The target is a DUF3806 domain-containing protein from Amnibacterium.

Target sequence: MPGVRGVPRSDEVIRRFFAGERRGVTGRRLERLEHAERDLLACLDEHASLVLTEQELALLALERQFDAEHAAARVAQADAVLLLLPLFLEESQWQGLEYEDRVLRIRLAEPLAYGIARLPELRGPEAGAAVWTVEATVEHAVWMLRQEREAMRRH

Starting minibinder sequence: GREEAIERFEELAEEHEDLVEQLPPDLQRKFRKYFKGEEDFFAEIIEIEDDDEFEKAMNKNILILKNSIRLVKRDIRRVRADDDD

A model of the two together, with the target as the first chain:
């Protein structure tokens, strides 16, 4: 068993984060958390080519032959989550998502990003550049939700 | 190669600045501050001697810049929609 402390994989970070978020949560809110987790894992599979090296993509192809479900998250290092969070908030089309689902995902993004950015295995300038993009994305998403809510109240 | 990746980053950086200029001053300051982070990361990347490590880091920085460009385009649309009021 390797005792080497390397960069955690994306699936470890995602799983740990959502396990924390699920503490004491039941019912519909739990379902929304589980749905958000599945969609985030799917986002890594959909956009793996944007964040994986050629060597990692070859590993992904092998991993998919073994078990295709969420394979990219098992191969990708944790920083891939930081890089894809802005797409997750834009690429997760709001079609079919309730308002509360969208609010939840927006609220999860910064705590997840900060948790990853504090990992000692990540370099400061790399983590910093990725985190500000998440912050900017969240700010835009909050603004858009406020506009949608105000429009609905007028009608 | 290295030269191609640097050229691609610089092309995207130029696109980013052209778009940012279309925003109100407070939004321009925000995006230029965020771009400073991209420049800091770029400065580290160009010192990387290993070509594979360089490519990996540059691809990450390019993705961050592409995401920023998407956000700038969204703000341009938002500002233009507010002009209808």
């Amino acid at each position: 068993m390797p005792g080497v402390r390397g960069v955690p994989r994306s699936d470890e970070v995602i799983r740990r984060f959502f396990a924390g978020e699920r503490r004491g949560v039941t019912g519909r809110r739990l379902e929304r958390l589980e749905h958000a987790e599945r969609d985030l894992l799917a986002c890594l599979d959909e956009h793996a080519s944007l964040v994986l090296t050629e060597q990692e993509l070859a590993l992904l192809a092998l991993e998919r032959q073994f078990d295709a479900e969420h394979a990219a998250a098992r191969v990708a290092q944790a920083d891939a989550v930081l890089l894809l969070l802005p797409l997750f908030l834009e690429e997760s089309q709001w079609q079919g998502l309730e308002y509360e689902d969208r609010v939840l995902r927006i609220r999860l993004a910064e705590p997840l990003a900060y948790g990853i950015a504090r990992l000692p295995e990540l370099r400061g300038p790399e983590a910093g550049a990725a985190v500000w993009t998440v912050e900017a994305t969240v700010e835009h998403a909050v603004w858009m939700l406020r506009q949608e809510r105000e429009a609905m109240r007028r009608h | 190669g290295r030269e191609e990746a640097i050229e691609r980053f610089e092309e995207l950086a130029e696109e980013h600045e052209d778009l940012v200029e279309q925003l109100p001053p407070d939004l321009q300051r925000k995006f230029r501050k965020y771009f400073k982070g991209e420049e800091d990361f770029f400065a580290e990347i160009i010192e990387i001697e290993d070509d594979d490590e360089f490519e990996k880091a540059m691809n990450k920085n390019i993705l961050i810049l592409k995401n920023s460009i998407r956000l700038v385009k969204r703000d341009i649309r938002r500002v233009r929609a507010d002009d209808d009021d």

None of these binders was made or assayed, so every structure and outcome is a computed prediction.

Step 1, L71H, left computed binding about the same. On binder helix 3, Leu71 had rested against target Ala136 and Thr137. Histidine kept both contacts and added a hydrogen bond to Thr137, but binder Asn67 lost its hold on target Leu83 and Pro86. Gains and losses may have cancelled, and the starting design remained the current lead.

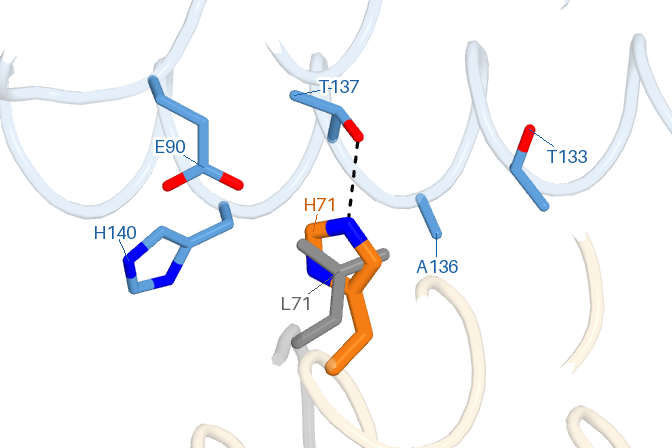
L71H near target Ala136 and Thr137, with the old side chain gray, the new one orange and target residues blue. In every panel, a dashed line is a polar contact in that particular model; a bond that most other predictions lack is treated as absent in the text.

Step 2, Y34F/L71F, gave a poorer predicted binder. Tyr34, on binder helix 2, had touched target Trp132 and Ala136. The pair removed its hydroxyl and put a bulky ring at position 71. The complex could not be modelled reliably, and neither mutation could be blamed alone.

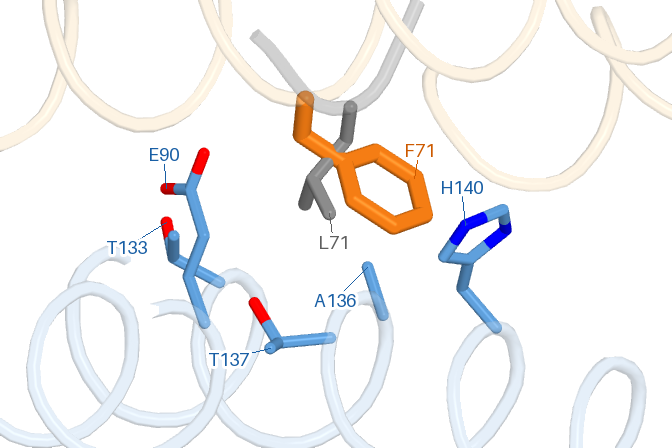
L71F among target Thr133, Ala136, Thr137 and His140.

Step 3, L71K, underperformed in silico. No dependable pose emerged, so contacts could not explain the result. A charged amine may have been costly to bury where leucine had covered target Ala136 and Thr137.

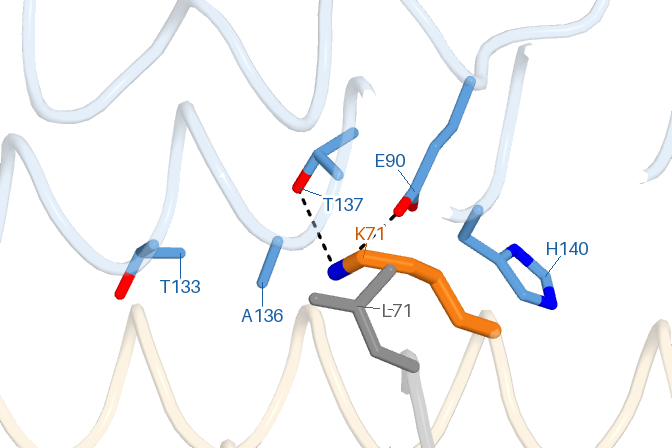
L71K beside target Ala136, Thr137 and Glu90.

In step 4, K56R, computed binding went up sharply. Lys56, on binder helix 3, had touched only target Thr53. Arginine kept that contact, reached target Gln77 and formed a salt bridge with target Glu56, plausibly helped by its broad guanidinium group. The binder also shifted, bringing its Lys30 and Phe31 onto target Trp132 while giving up the bridge from Lys30 to target Glu139, so the benefit may not have been purely local. This became the current lead.

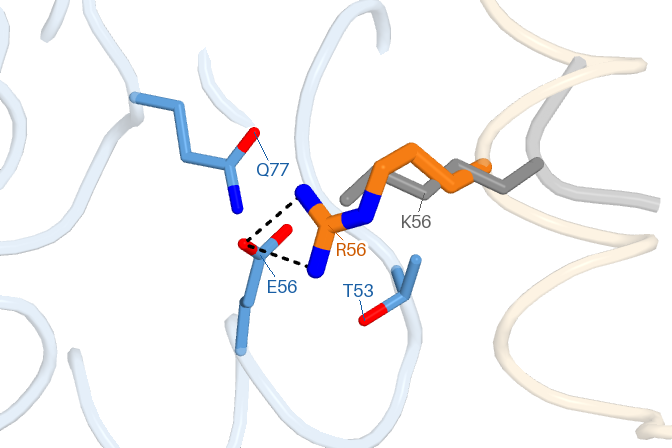
K56R with target Thr53, Glu56 and Gln77.

Step 5, Y34H, was expected to enhance affinity. In the current lead, tyrosine touched only target Trp132, whereas histidine met both Trp132 and Ala129. The smaller ring perhaps sat more snugly against this target helix. The mutation was carried forward.

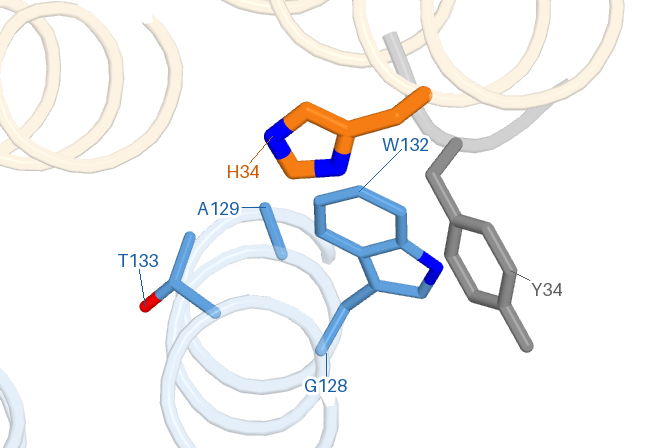
Y34H beside target Ala129 and Trp132.

Step 6, K36R, was predicted to be harmless but offered no gain. Neither side chain at this helix 2 position made lasting contact with the target, and the charge was conserved. Lysine stayed.

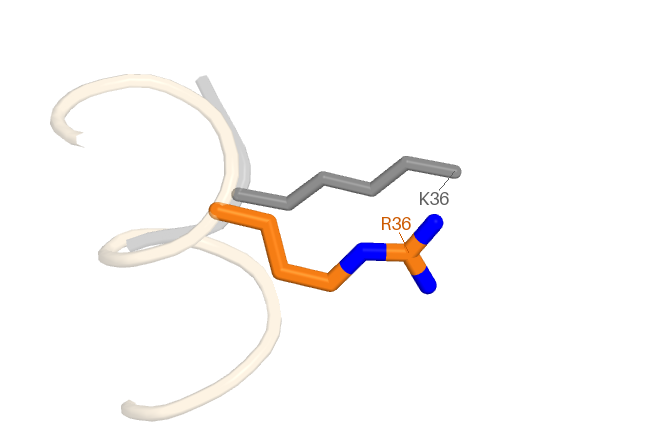
K36R, with no target residue near enough to draw.

Step 7, N59D, was predicted to be very harmful. Asn59, on binder helix 3, had hydrogen-bonded to the backbone of target Leu52, while aspartate found no stable partner. Nearby, binder Glu55 lost target Thr53 and Glu54, and binder Arg56 lost its salt bridge. An extra negative charge near target Glu54 and Glu56 probably unsettled the whole patch.

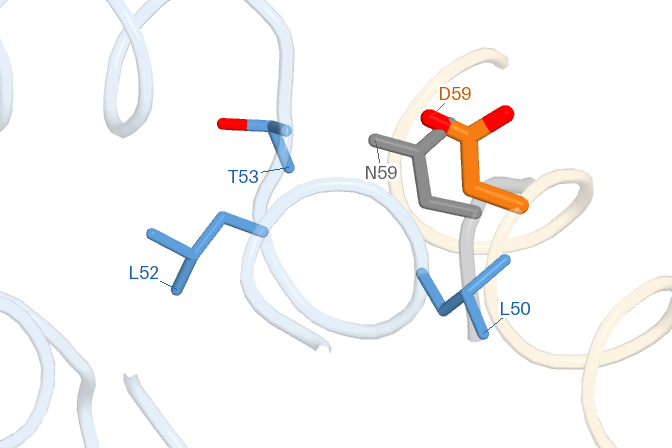
N59D near target Leu50, Leu52 and Thr53.

With step 8, L63W, computed binding went down steeply. Leu63, midway along binder helix 3, had nestled against target Leu50 and Leu83. Tryptophan additionally reached target Val51 and Leu87 and hydrogen-bonded to the Leu83 backbone, but binder Asn67 lost its own bond there and binder Arg70 lost Leu87. The large ring may have crowded its neighbours, a reminder that added contacts need not mean a better fit.

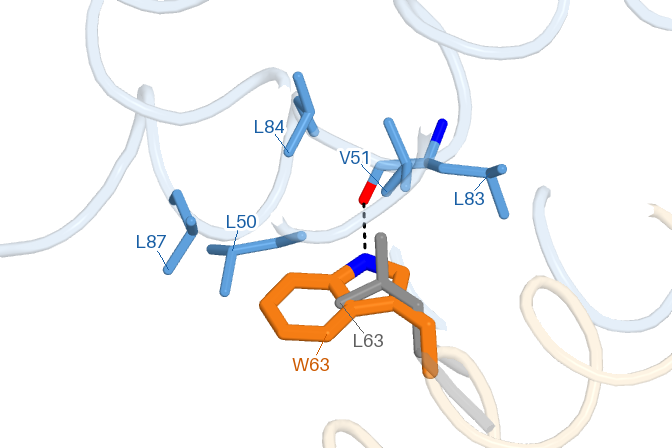
L63W among target Leu50, Val51, Leu83 and Leu87.

Step 9, I64D/N67M, was expected to reduce affinity. Binder Ile64 had lain against target Leu83, Glu126, Ala129 and Ala130, and aspartate traded all of this for a hydrogen bond to target Thr133. Methionine touched target Pro86, Leu87 and Thr133 but lacked asparagine's bond to the Leu83 backbone. Either the lost nonpolar cover or the lost bond could have been responsible.

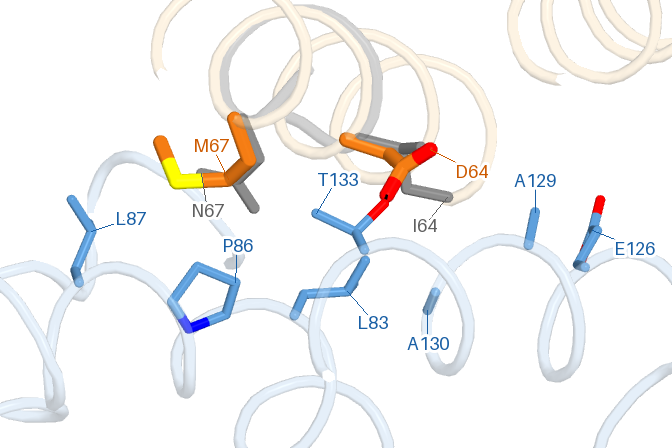
I64D/N67M with target Leu83, Pro86, Ala129, Ala130 and Thr133.

Step 10, F41R/D52E, outperformed the current lead in silico. On binder helix 2, Phe41 had touched target Pro125 and Glu126. Arginine kept only the latter, placing a positive charge near that acid. On helix 3, Asp52 had hydrogen-bonded to target Gln55, whereas the longer glutamate lay against target Thr53 and Gln55 and bonded to Thr53. Their separate contributions were unknown, and both were carried forward.

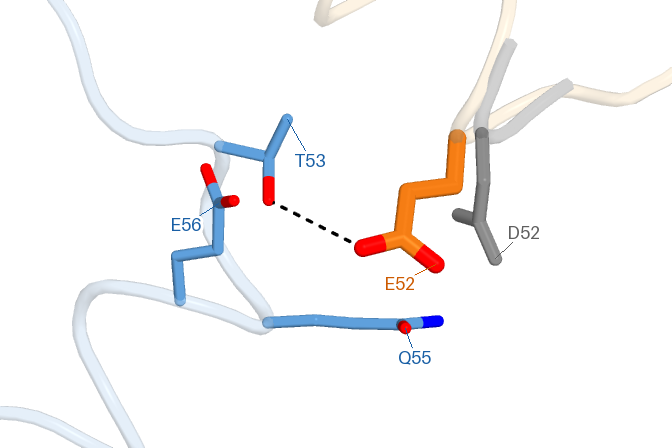
D52E beside target Thr53, Gln55 and Glu56.

Step 11, R56E, produced a poorer predicted binder. The binder's new glutamate paired with target Arg5 but gave up arginine's contact with target Thr53 and its bridge to target Glu56. The substitute salt bridge apparently did not repay a charge reversal beside an acidic patch.

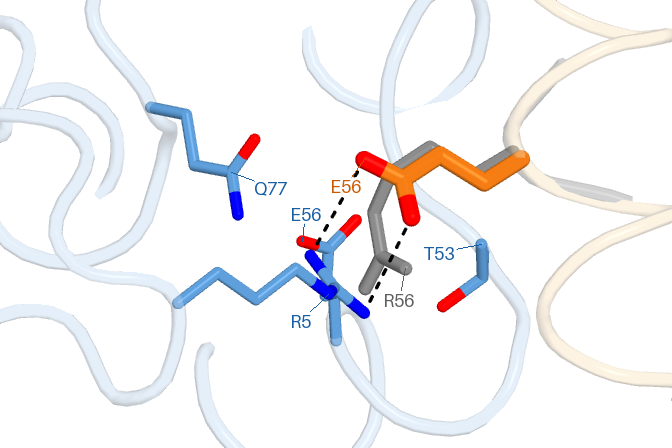
R56E with target Arg5, Thr53 and Glu56.

Step 12, L71I, made no appreciable difference to predicted affinity. Binder Leu71 now touched target Thr133, Ala136 and Thr137, and isoleucine kept the first two. As with histidine, the site seemed to tolerate some change in shape. Leucine was retained.

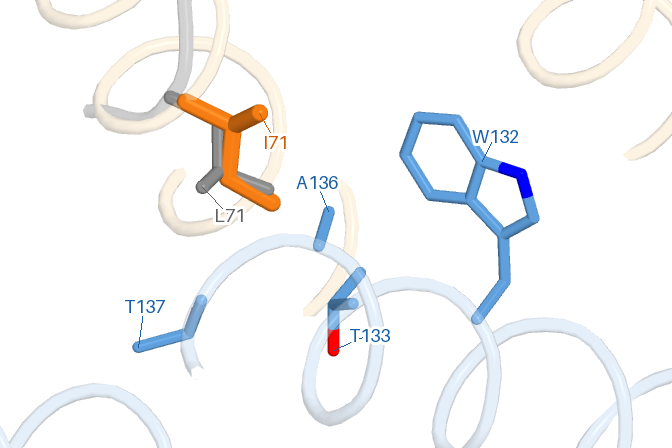
L71I near target Thr133, Ala136 and Thr137.

In step 13, E55D/R78D, computed binding went down. Aspartate at binder position 55 preserved glutamate's contacts with target Thr53 and the Glu54 backbone. Arg78, late in binder helix 3, had bridged to target Glu139 and leaned on His140 and Trp143, while aspartate only hydrogen-bonded to His140. That made position 78 the likelier cause, though this step did not isolate it.

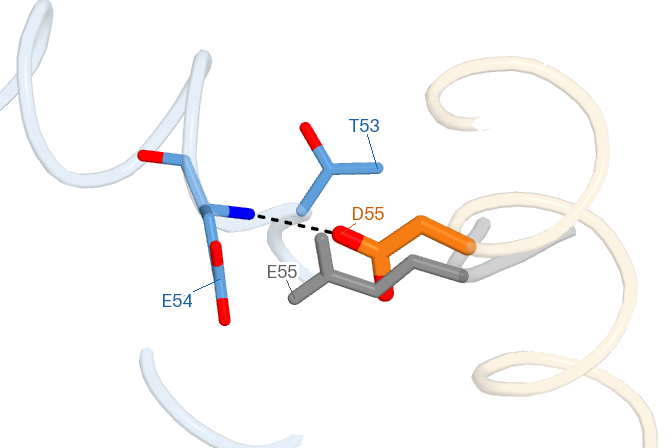
E55D beside target Thr53 and Glu54.

Step 14, R56L, was predicted to be harmful. Leucine still touched target Thr53 but could not pair with target Glu56, and binder Glu52 lost its grip on Thr53. Taken with the lysine and glutamate variants, this suggested that both the charge and the shape of arginine mattered.

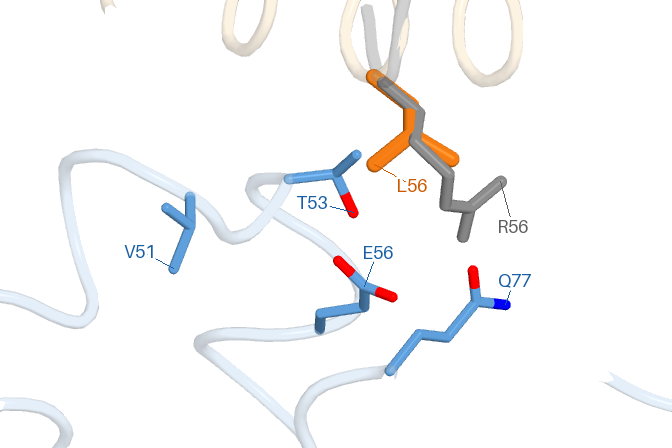
R56L with target Thr53, Glu56 and Gln77.

Step 15, E55N/L71Q, underperformed in silico. Asparagine removed a negative charge close to target Glu54, but it lost the backbone hydrogen bond there and only grazed target Thr53. Glutamine kept target Ala136 and hydrogen-bonded to Thr137, giving up leucine's packing against Thr133 and Thr137. Looser contact at either site could have accounted for the decline.

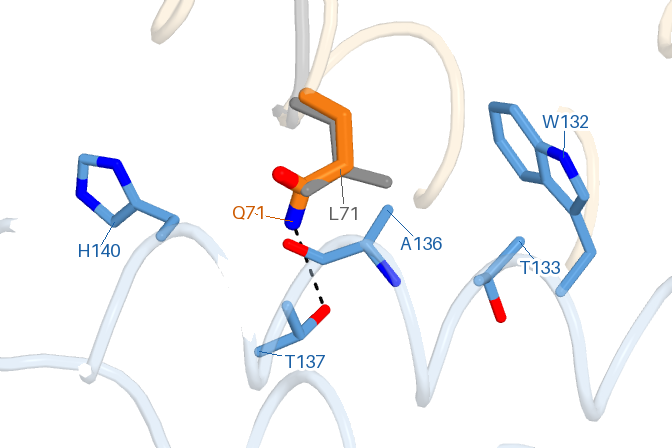
L71Q among target Thr133, Ala136 and Thr137.

Step 16, N59G, left computed binding essentially unchanged. Glycine lost the hydrogen bond to the backbone of target Leu52, so that bond appeared dispensable. By inference, the large penalty for N59D came from introducing aspartate's charge rather than from removing asparagine. The current lead kept Asn59.

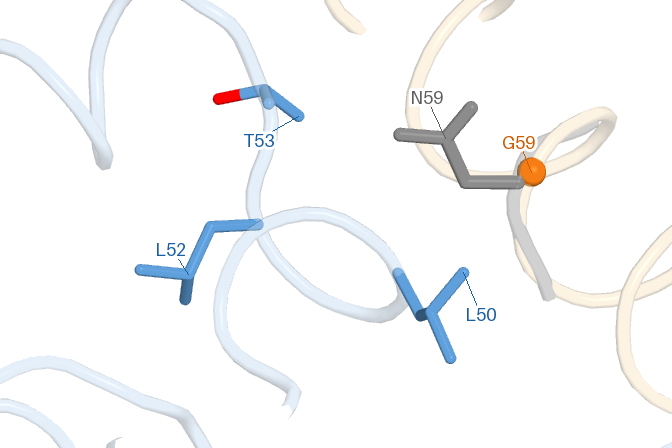
N59G near target Leu50, Leu52 and Thr53.

Step 17, R78P, was expected to reduce affinity. Proline kept none of arginine's contacts with target Glu139, His140 and Trp143. Having no backbone amide hydrogen, it may also have frayed the end of the binder helix. Arginine stayed.

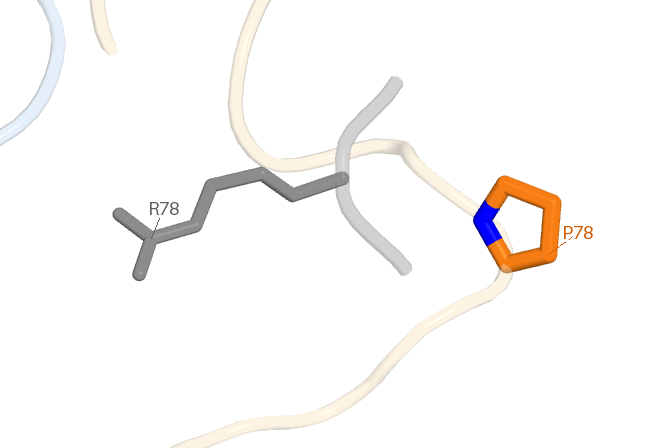
R78P, with the old binder laid onto the new pose and no target residue near enough to draw.

The best design overall came from step 10 and carried Y34H/F41R/D52E/K56R. It was a far better predicted binder than the start, with a confidently modelled interface.

Final sequence: GREEAIERFEELAEEHEDLVEQLPPDLQRKFRKHFKGEEDRFAEIIEIEDDEEFERAMNKNILILKNSIRLVKRDIRRVRADDDD

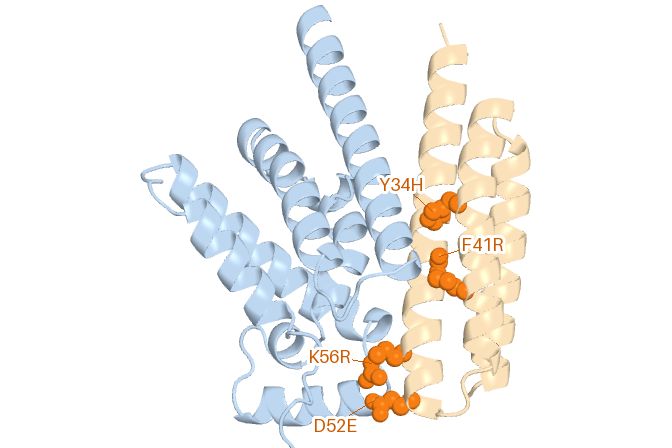
The whole final complex, with the target pale blue, the binder pale orange and the side chains that differ from the start as orange spheres.

The predictions favored a binder whose helix 3 presented a nonpolar centre with charged ends. In the centre, medium aliphatic side chains suited binder positions 63 and 64, covering target Leu50, Leu83, Ala129 and Ala130, while binder Asn67 bonded to the Leu83 backbone. Position 71 accepted leucine, isoleucine or histidine. Binder Lys60 and Arg70 paired with target Asp79 and Glu90, though neither was varied.

Toward the ends, the clearest preference was for arginine at binder position 56, facing target Thr53 and Glu56. Arginine was also favored at 78, against target Glu139, His140 and Trp143. On helix 2, histidine was preferred to tyrosine at 34, beside target Ala129 and Trp132. Binder Arg41 and Glu52 were favored as a pair.

The predictions argued most strongly against aspartate at binder position 59 and tryptophan at 63, and also against glutamate or leucine at 56, lysine at 71 and proline at 78. Y34F/L71F, I64D/N67M, E55D/R78D and E55N/L71Q were disfavored as pairs, with their individual effects unresolved.